Biochemist: The target is a PAAR domain-containing protein from Gammaproteobacteria, possibly just one domain of it.

Its sequence is: MPALTCLGDATTHGGKVISATSTMYVEGVQVALVGDSVSCPLHGSNHIQQGDPTVFDNGVQVVVHDCVCECGCKVISFRNEMVD

The starting design, a 93-residue minibinder, is: EAFLEGLPDSLRRVYHAFFDDFRERDPRVAELFREMFMRVTREESERRQREIFEELARGISSPALLTSFTTAFEVTQRALRSEAARAARLAHQ

The two are predicted to dock like this:
Amino acid sequence: MPALTCLGDATTHGGKVISATSTMYVEGVQVALVGDSVSCPLHGSNHIQQGDPTVFDNGVQVVVHDCVCECGCKVISFRNEMVD
Amino acid sequence: EAFLEGLPDSLRRVYHAFFDDFRERDPRVAELFREMFMRVTREESERRQREIFEELARGISSPALLTSFTTAFEVTQRALRSEAARAARLAHQ
Repeated sequence: MPALTCLGDATTHGGKVISATSTMYVEGVQVALVGDSVSCPLHGSNHIQQGDPTVFDNGVQVVVHDCVCECGCKVISFRNEMVD
Repeated sequence: EAFLEGLPDSLRRVYHAFFDDFRERDPRVAELFREMFMRVTREESERRQREIFEELARGISSPALLTSFTTAFEVTQRALRSEAARAARLAHQ
């Protein structure tokens, strides 16, 4: 299972996850859902379009490593929820 | 990609995400990233890691690619610190 994406995680275009609206946390950092926002130095703020098809929070897919955003960048996450 | 076989999954995931992105944008920058990642992950000193990054970053003239390359370096360092912390905790169990 890919690592869960959290607030502040980087993107491949040099941006980061700037909102996280789930009820889940990893190491005290809130997990992002599909529809949460990223910043992008190249394309401006936009939204995460993709999540893990098997993990949901209140009916919304949870975002994981390598999920794509509207601008084409991907989120980079390396925390596992069970690491600690 | 033999150099990846000894690395934790977290580092392998960081590598592939950035390498694939750079390859689509500029294959020469993808090769600079590959070299940076390989050398940085073998280096224990963060000062020397930054020296490696700065050396290779001089080969990038595109501001957009340089921004992405800088982020890739910072993420690699964070992943290395996270893995070191994890290893230290497991050693106490």

Where does it sit?

Structural biologist: Every structure and outcome here reflects a prediction of the interface rather than a laboratory measurement. The site combines strands and loops. Binder helix 1 meets target T12, H65, I76 and F78, while helix 4 meets target T12, G14, P41, L42 and F78.

Biochemist: What does E5R+A64E do?

Structural biologist: Predicted affinity rises, making this the running best. Binder loop position 5 has no steady contact before or after, and E64 on helix 4 rests against target L42 as alanine did. Elsewhere, binder R13 gains packing with target A3 and hydrogen bonds to the backbone of target S77 and R79. The benefit may be indirect, and neither swap can be credited alone.

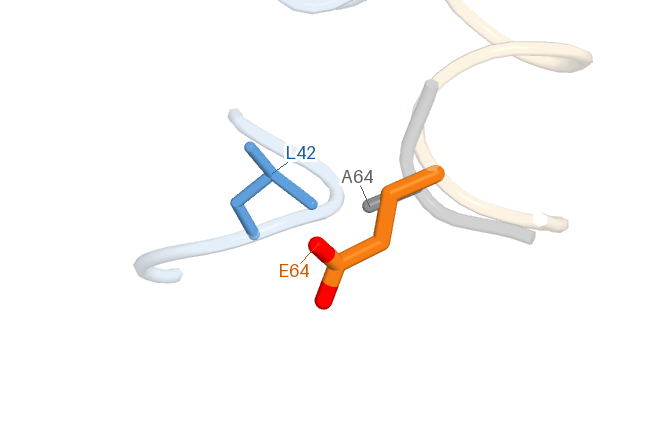
A64E beside target L42, with the old side chain gray, the new one orange and target residues blue. Throughout, dashed lines are the polar contacts of just the one model drawn; only those that persist from model to model count as bonds in the text.

Biochemist: What about F18E+A79Y?

Structural biologist: It is predicted to weaken binding greatly, leaving no reliable placement for the binder. Its F18, on helix 1, covered target T12 and I76, and its A79, on helix 4, met target F78. Burying a charge or crowding a snug contact could each be responsible.

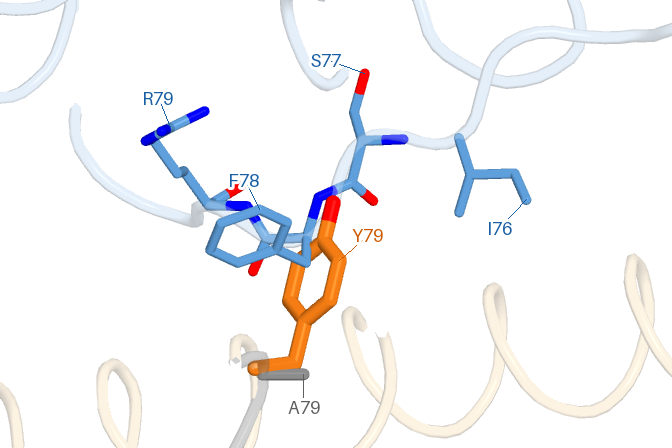
A79Y laid onto the earlier pose, with target I76, S77, F78 and R79.

Biochemist: And T71Y+A79V?

Structural biologist: Predicted affinity falls. The helix 4 tyrosine reaches beyond target G14 to H13 and P41, and valine still meets target F78. The binder shifts, gaining some contacts but losing those of its D21 and E64. The added bulk probably displaces it.

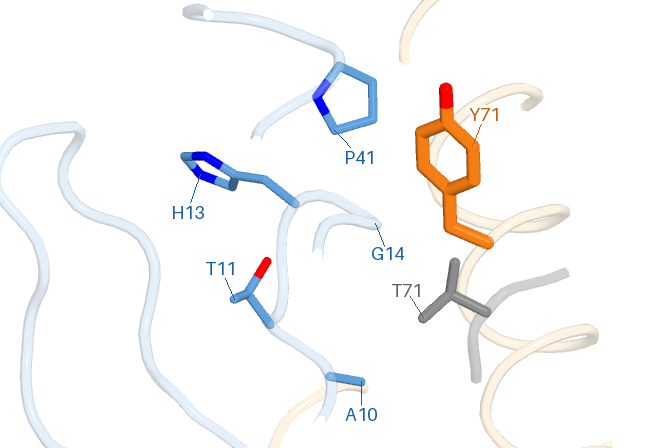
T71Y with target A10, T11, H13, G14 and P41.

Biochemist: How does A85R fare?

Structural biologist: Predicted affinity is about unchanged. This helix 4 alanine had no steady partner, and arginine only grazes target E27, apparently too little for the opposite charges to matter. The swap is not kept.

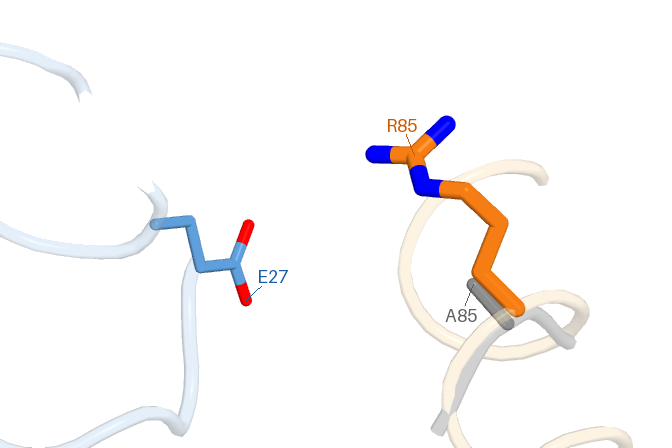
A85R with target E27.

Biochemist: What happens with R78E+S82R?

Structural biologist: This variant is predicted to weaken binding. Both helix 4 positions still touch target F78. Binder R82 forms a salt bridge with target E27 but approaches the positive target R79, which may offset it. Binder D21 and E83 also lose hydrogen bonds to target H13 and N80, respectively.

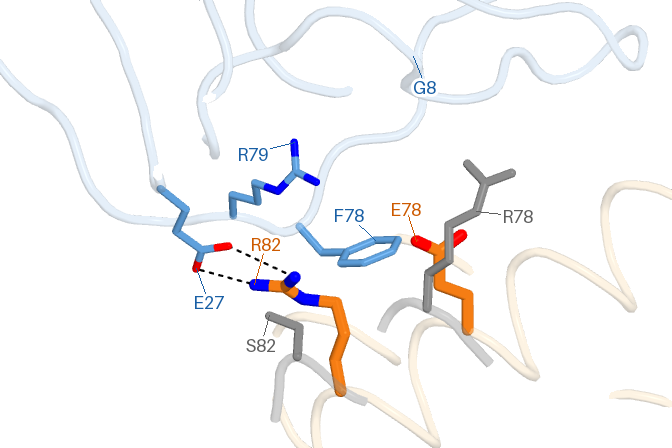
R78E+S82R with target G8, E27, F78 and R79.

Biochemist: And with A17T+F18D?

Structural biologist: Predicted affinity falls steeply, and no dependable complex emerges. Binder A17 on helix 1 only brushed target T12, H65, D66 and I76. Replacing the neighboring ring with a carboxylate beside hydrophobic target I76 is a plausible cause, though threonine may contribute.

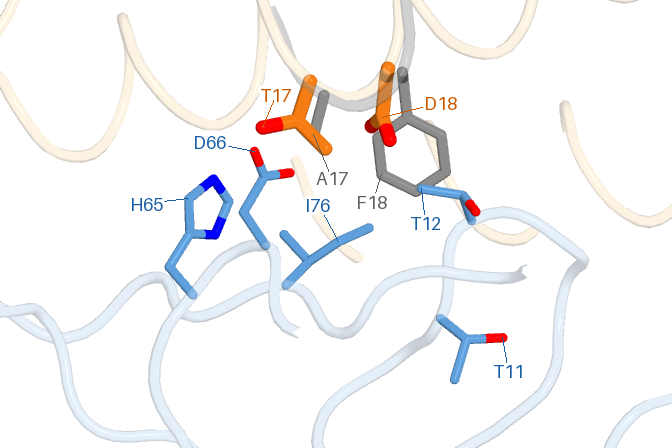
A17T+F18D laid onto the earlier pose, with target T12, H65, D66 and I76.

Biochemist: What does F18T do alone?

Structural biologist: It is predicted to weaken binding. Phenylalanine lay against target T12 and I76, whereas threonine scarcely reaches I76, and binder D21 loses its hydrogen bond to target H13. The ring seems to fill space that a short side chain cannot.

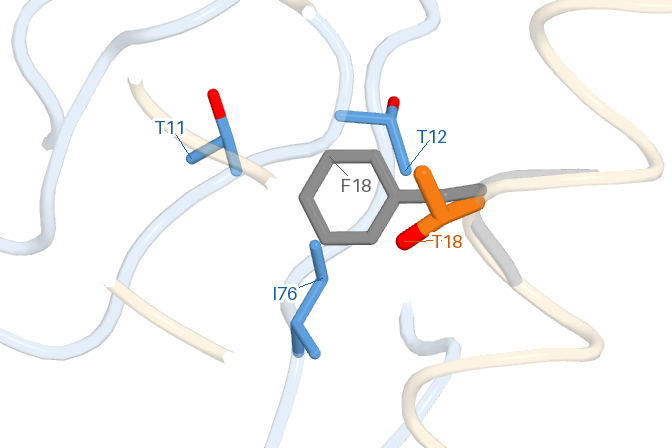
F18T with target T11, T12 and I76.

Biochemist: How about F18V+S82V?

Structural biologist: Here predicted affinity falls sharply. Binder V18 hardly reaches target I76, while V82 keeps the contact with target F78. Other binder valines gain packing on that ring, but binder T67, S68 and E83 lose their contacts. Hydrophobicity without reach seems insufficient at position 18, although the swaps are not separated.

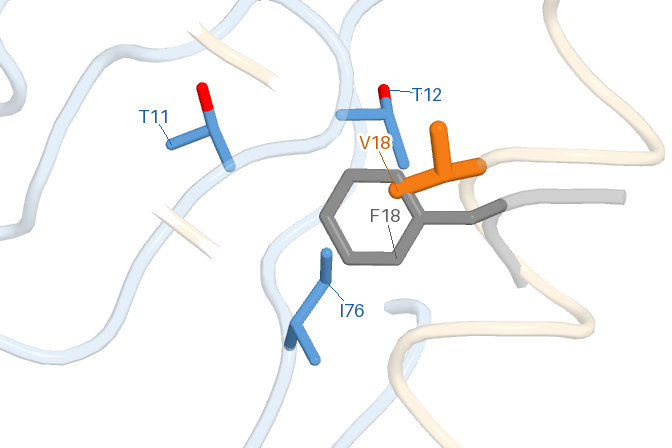
F18V with target T11, T12 and I76.

Biochemist: What comes of A17S+S82R?

Structural biologist: Predicted affinity holds roughly level, so the running best stays. Serine adds hydrogen bonds to target H65 and D66, and arginine again pairs with target E27 near target R79. However, binder R13 loses the contacts it gained earlier, so gains and losses may cancel.

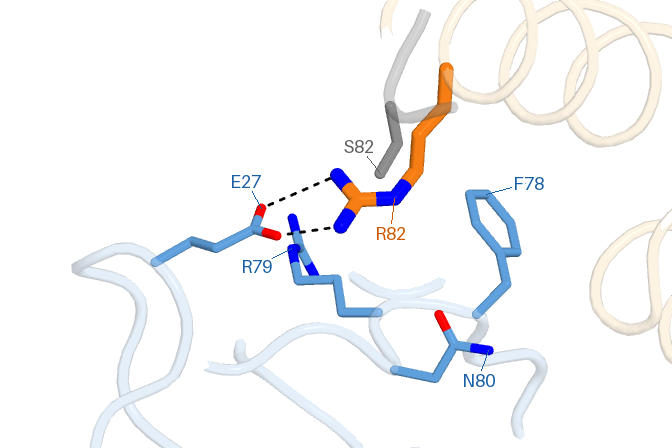
S82R with target E27, F78, R79 and N80.

Biochemist: And A17M+S68T?

Structural biologist: The pair is predicted to weaken binding severely, with the binder's position left uncertain. Methionine may be too long for alanine's space, or threonine's extra methyl may disturb the hydrogen bond that binder S68, on helix 4, made to the target T12 backbone.

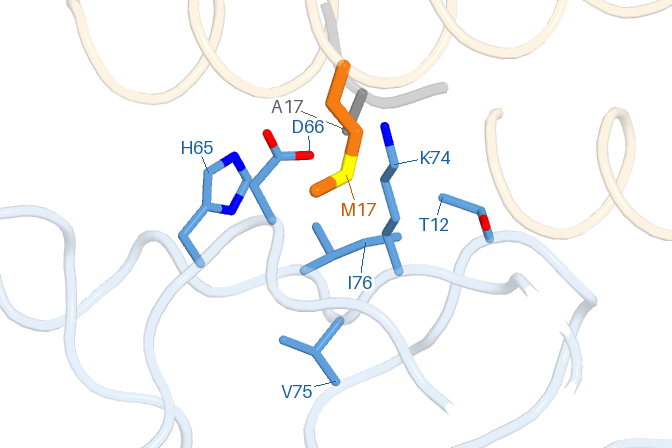
A17M with target T12, H65, D66 and I76.

Biochemist: What about R25I+T71I?

Structural biologist: Predicted affinity falls a long way, and there is no trustworthy pose to inspect. Binder R25 on helix 1 skimmed target T12, H13 and L42, while binder T71 lay on target G14. Both swaps remove polar groups near a fairly polar stretch, but which matters is unresolved.

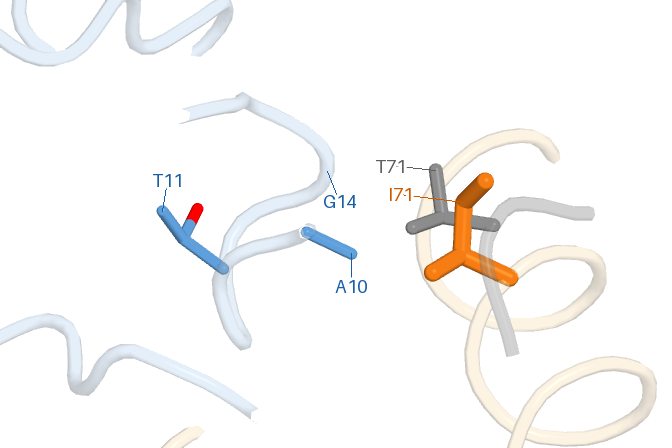
T71I with target A10, T11 and G14.

Biochemist: How does E64A+R86A compare?

Structural biologist: It is predicted to weaken binding. Binder position 64 still touches target L42, but shortening R86 on helix 4 removes its contact with target N80. Binder R13 also loses the contacts that arrived with E5R+A64E, hinting that E64 supports them indirectly.

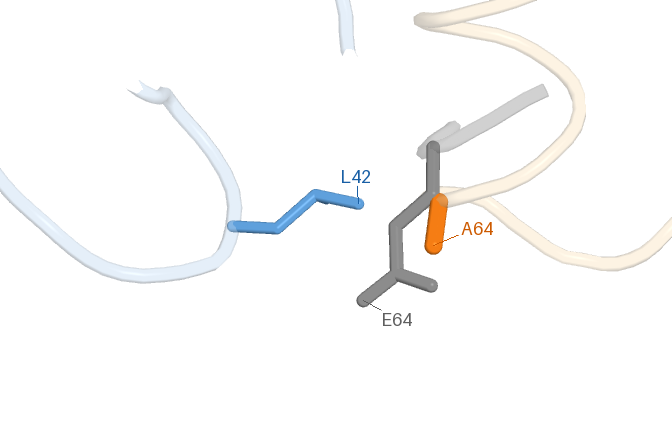
E64A with target L42.

Biochemist: And A79L by itself?

Structural biologist: Predicted affinity falls. Leucine meets target F78 as alanine did, and binder R13 gains a hydrogen bond to target N80. But binder S10 leaves target F78, and binder D21 loses its bond to target H13. Extra bulk here appears to unsettle helix 1.

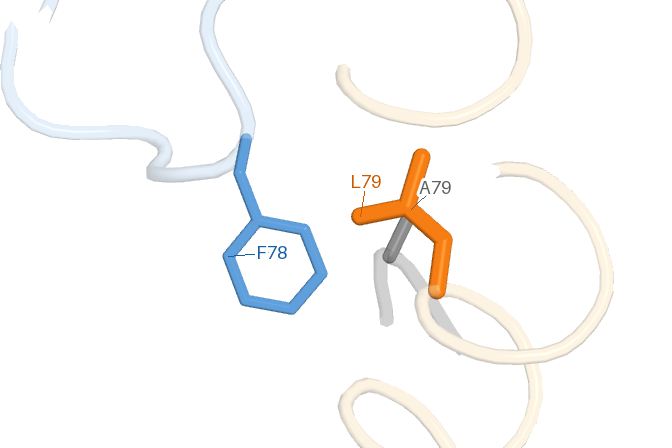
A79L with target F78.

Biochemist: What does A17S do by itself?

Structural biologist: It is predicted to strengthen binding, and joins E5R+A64E in the running best. Where alanine made only glancing contact, the small hydroxyl hydrogen-bonds to target H65 and D66, apparently outweighing the lost bond from binder E83 to target N80. This suggests S82R cancelled the benefit earlier.

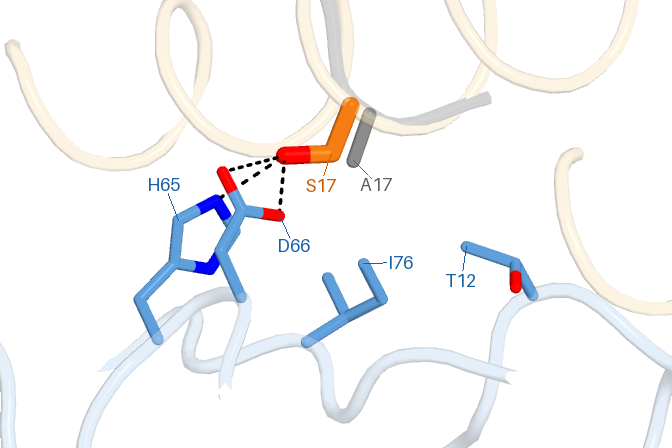
A17S with target T12, H65, D66 and I76.

Biochemist: What about S10D?

Structural biologist: Predicted affinity falls markedly. This helix 1 position keeps its contact with target F78 and adds a hydrogen bond to the target R79 backbone. Yet binder R13 loses its packing with target A3 and its bonds to target H65 and S77. The new bond seems a poor trade for that network.

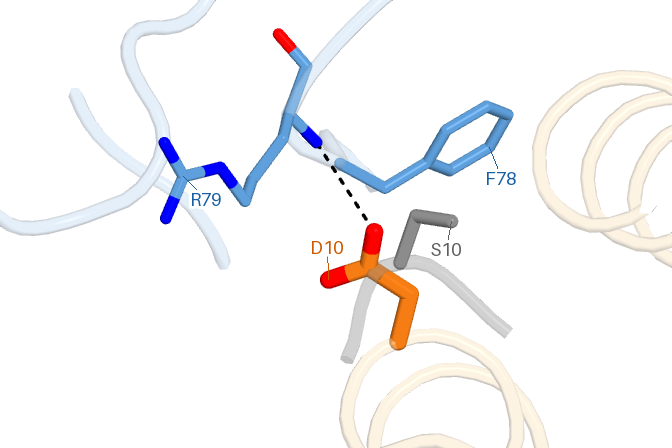
S10D with target F78 and R79.

Biochemist: And F18L+R86V?

Structural biologist: Together they are predicted to weaken binding. Leucine preserves contact with target T12 and I76, but valine hardly reaches target N80, and binder S10 leaves target F78. Losing either the flat ring or arginine's length could explain it.

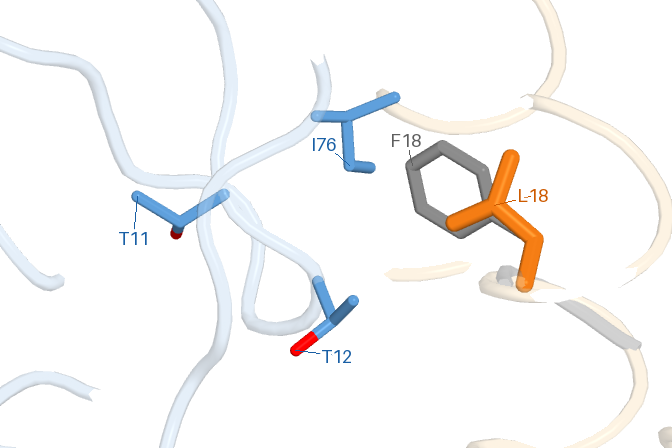
F18L with target T11, T12 and I76.

Biochemist: How does S17A+T67A fare?

Structural biologist: Predicted affinity falls heavily, although binder E83 regains its bond to target N80. Position 17 loses its bonds to target H65 and D66, and position 67 on helix 4 gives up target P41, merely brushing target G14. Both losses probably contribute.

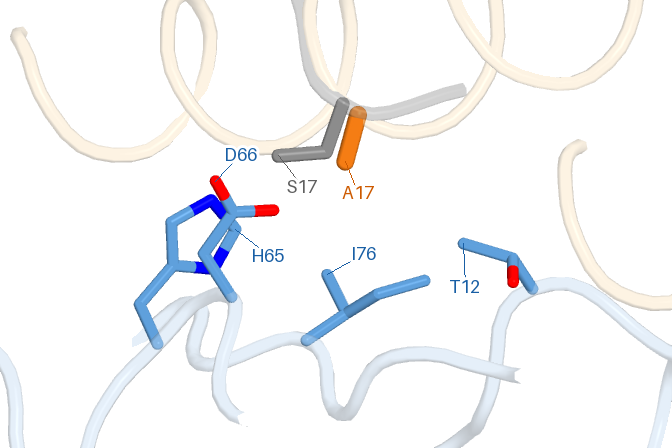
S17A with target T12, H65, D66 and I76.

Biochemist: What happens with D9E+D21E?

Structural biologist: Predicted affinity rises, and both helix 1 swaps enter the running best. Position 9 has no steady contact either way. Binder D21 leaned on target T12, and E21 keeps that packing while hydrogen-bonding to target T12 and H13. Binder E83 recovers target N80, while binder S10 leaves target F78. The longer reach at 21 is the likelier cause, though it is not isolated.

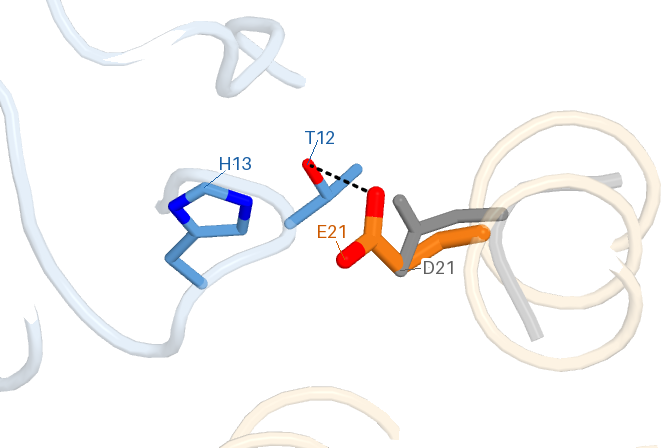
D21E with target T12 and H13.

Biochemist: And A79E?

Structural biologist: That swap is predicted to weaken binding greatly. Alanine now only grazes target F78, whereas glutamate presses against it, and binder R13 loses its contacts with target A3, S77 and R79. A larger, charged group probably suits this aromatic surface poorly.

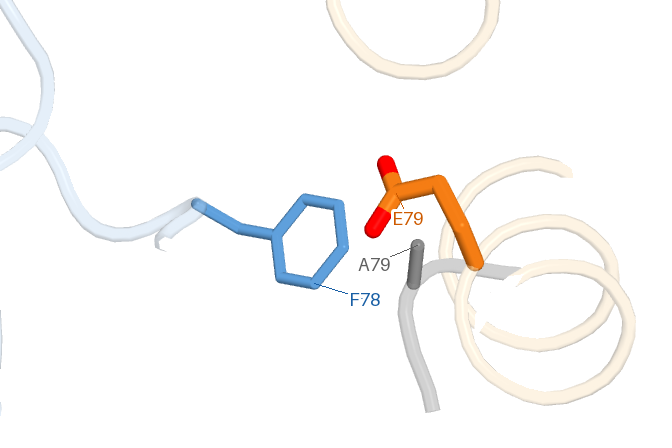
A79E with target F78.

Biochemist: Which design is best overall?

Structural biologist: The one carrying E5R+D9E+A17S+D21E+A64E, with a confidently modelled interface and predicted affinity far above the start.

Its sequence is: EAFLRGLPESLRRVYHSFFDEFRERDPRVAELFREMFMRVTREESERRQREIFEELARGISSPELLTSFTTAFEVTQRALRSEAARAARLAHQ

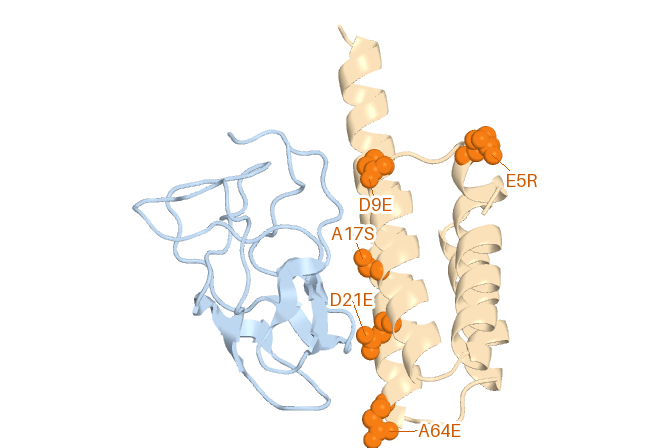
The final complex, with the target pale blue, the binder pale orange and side chains that differ from the start as orange spheres.

Biochemist: What does this target want from a binder?

Structural biologist: On binder helix 1, the predictions favor a large hydrophobic ring, F18, against target T12 and I76, flanked by polar side chains of suitable length. Small S17 bonds to target H65 and D66, longer E21 reaches target T12 and H13, and R13 holds the backbone of target S77 and R79.

On helix 4, they favor keeping compact T67, S68 and T71 against target P41, T12 and G14, with E64 beside target L42. Binder R78 and S82 lie against target F78, while E83 and R86 engage target N80. Support for these is less direct, coming from contacts and paired swaps.

They disfavor replacing binder F18, enlarging A79, or placing aspartate at 10 or arginine at 82. A new hydrogen bond or salt bridge is not expected to help when it costs binder R13 its hold on the target backbone.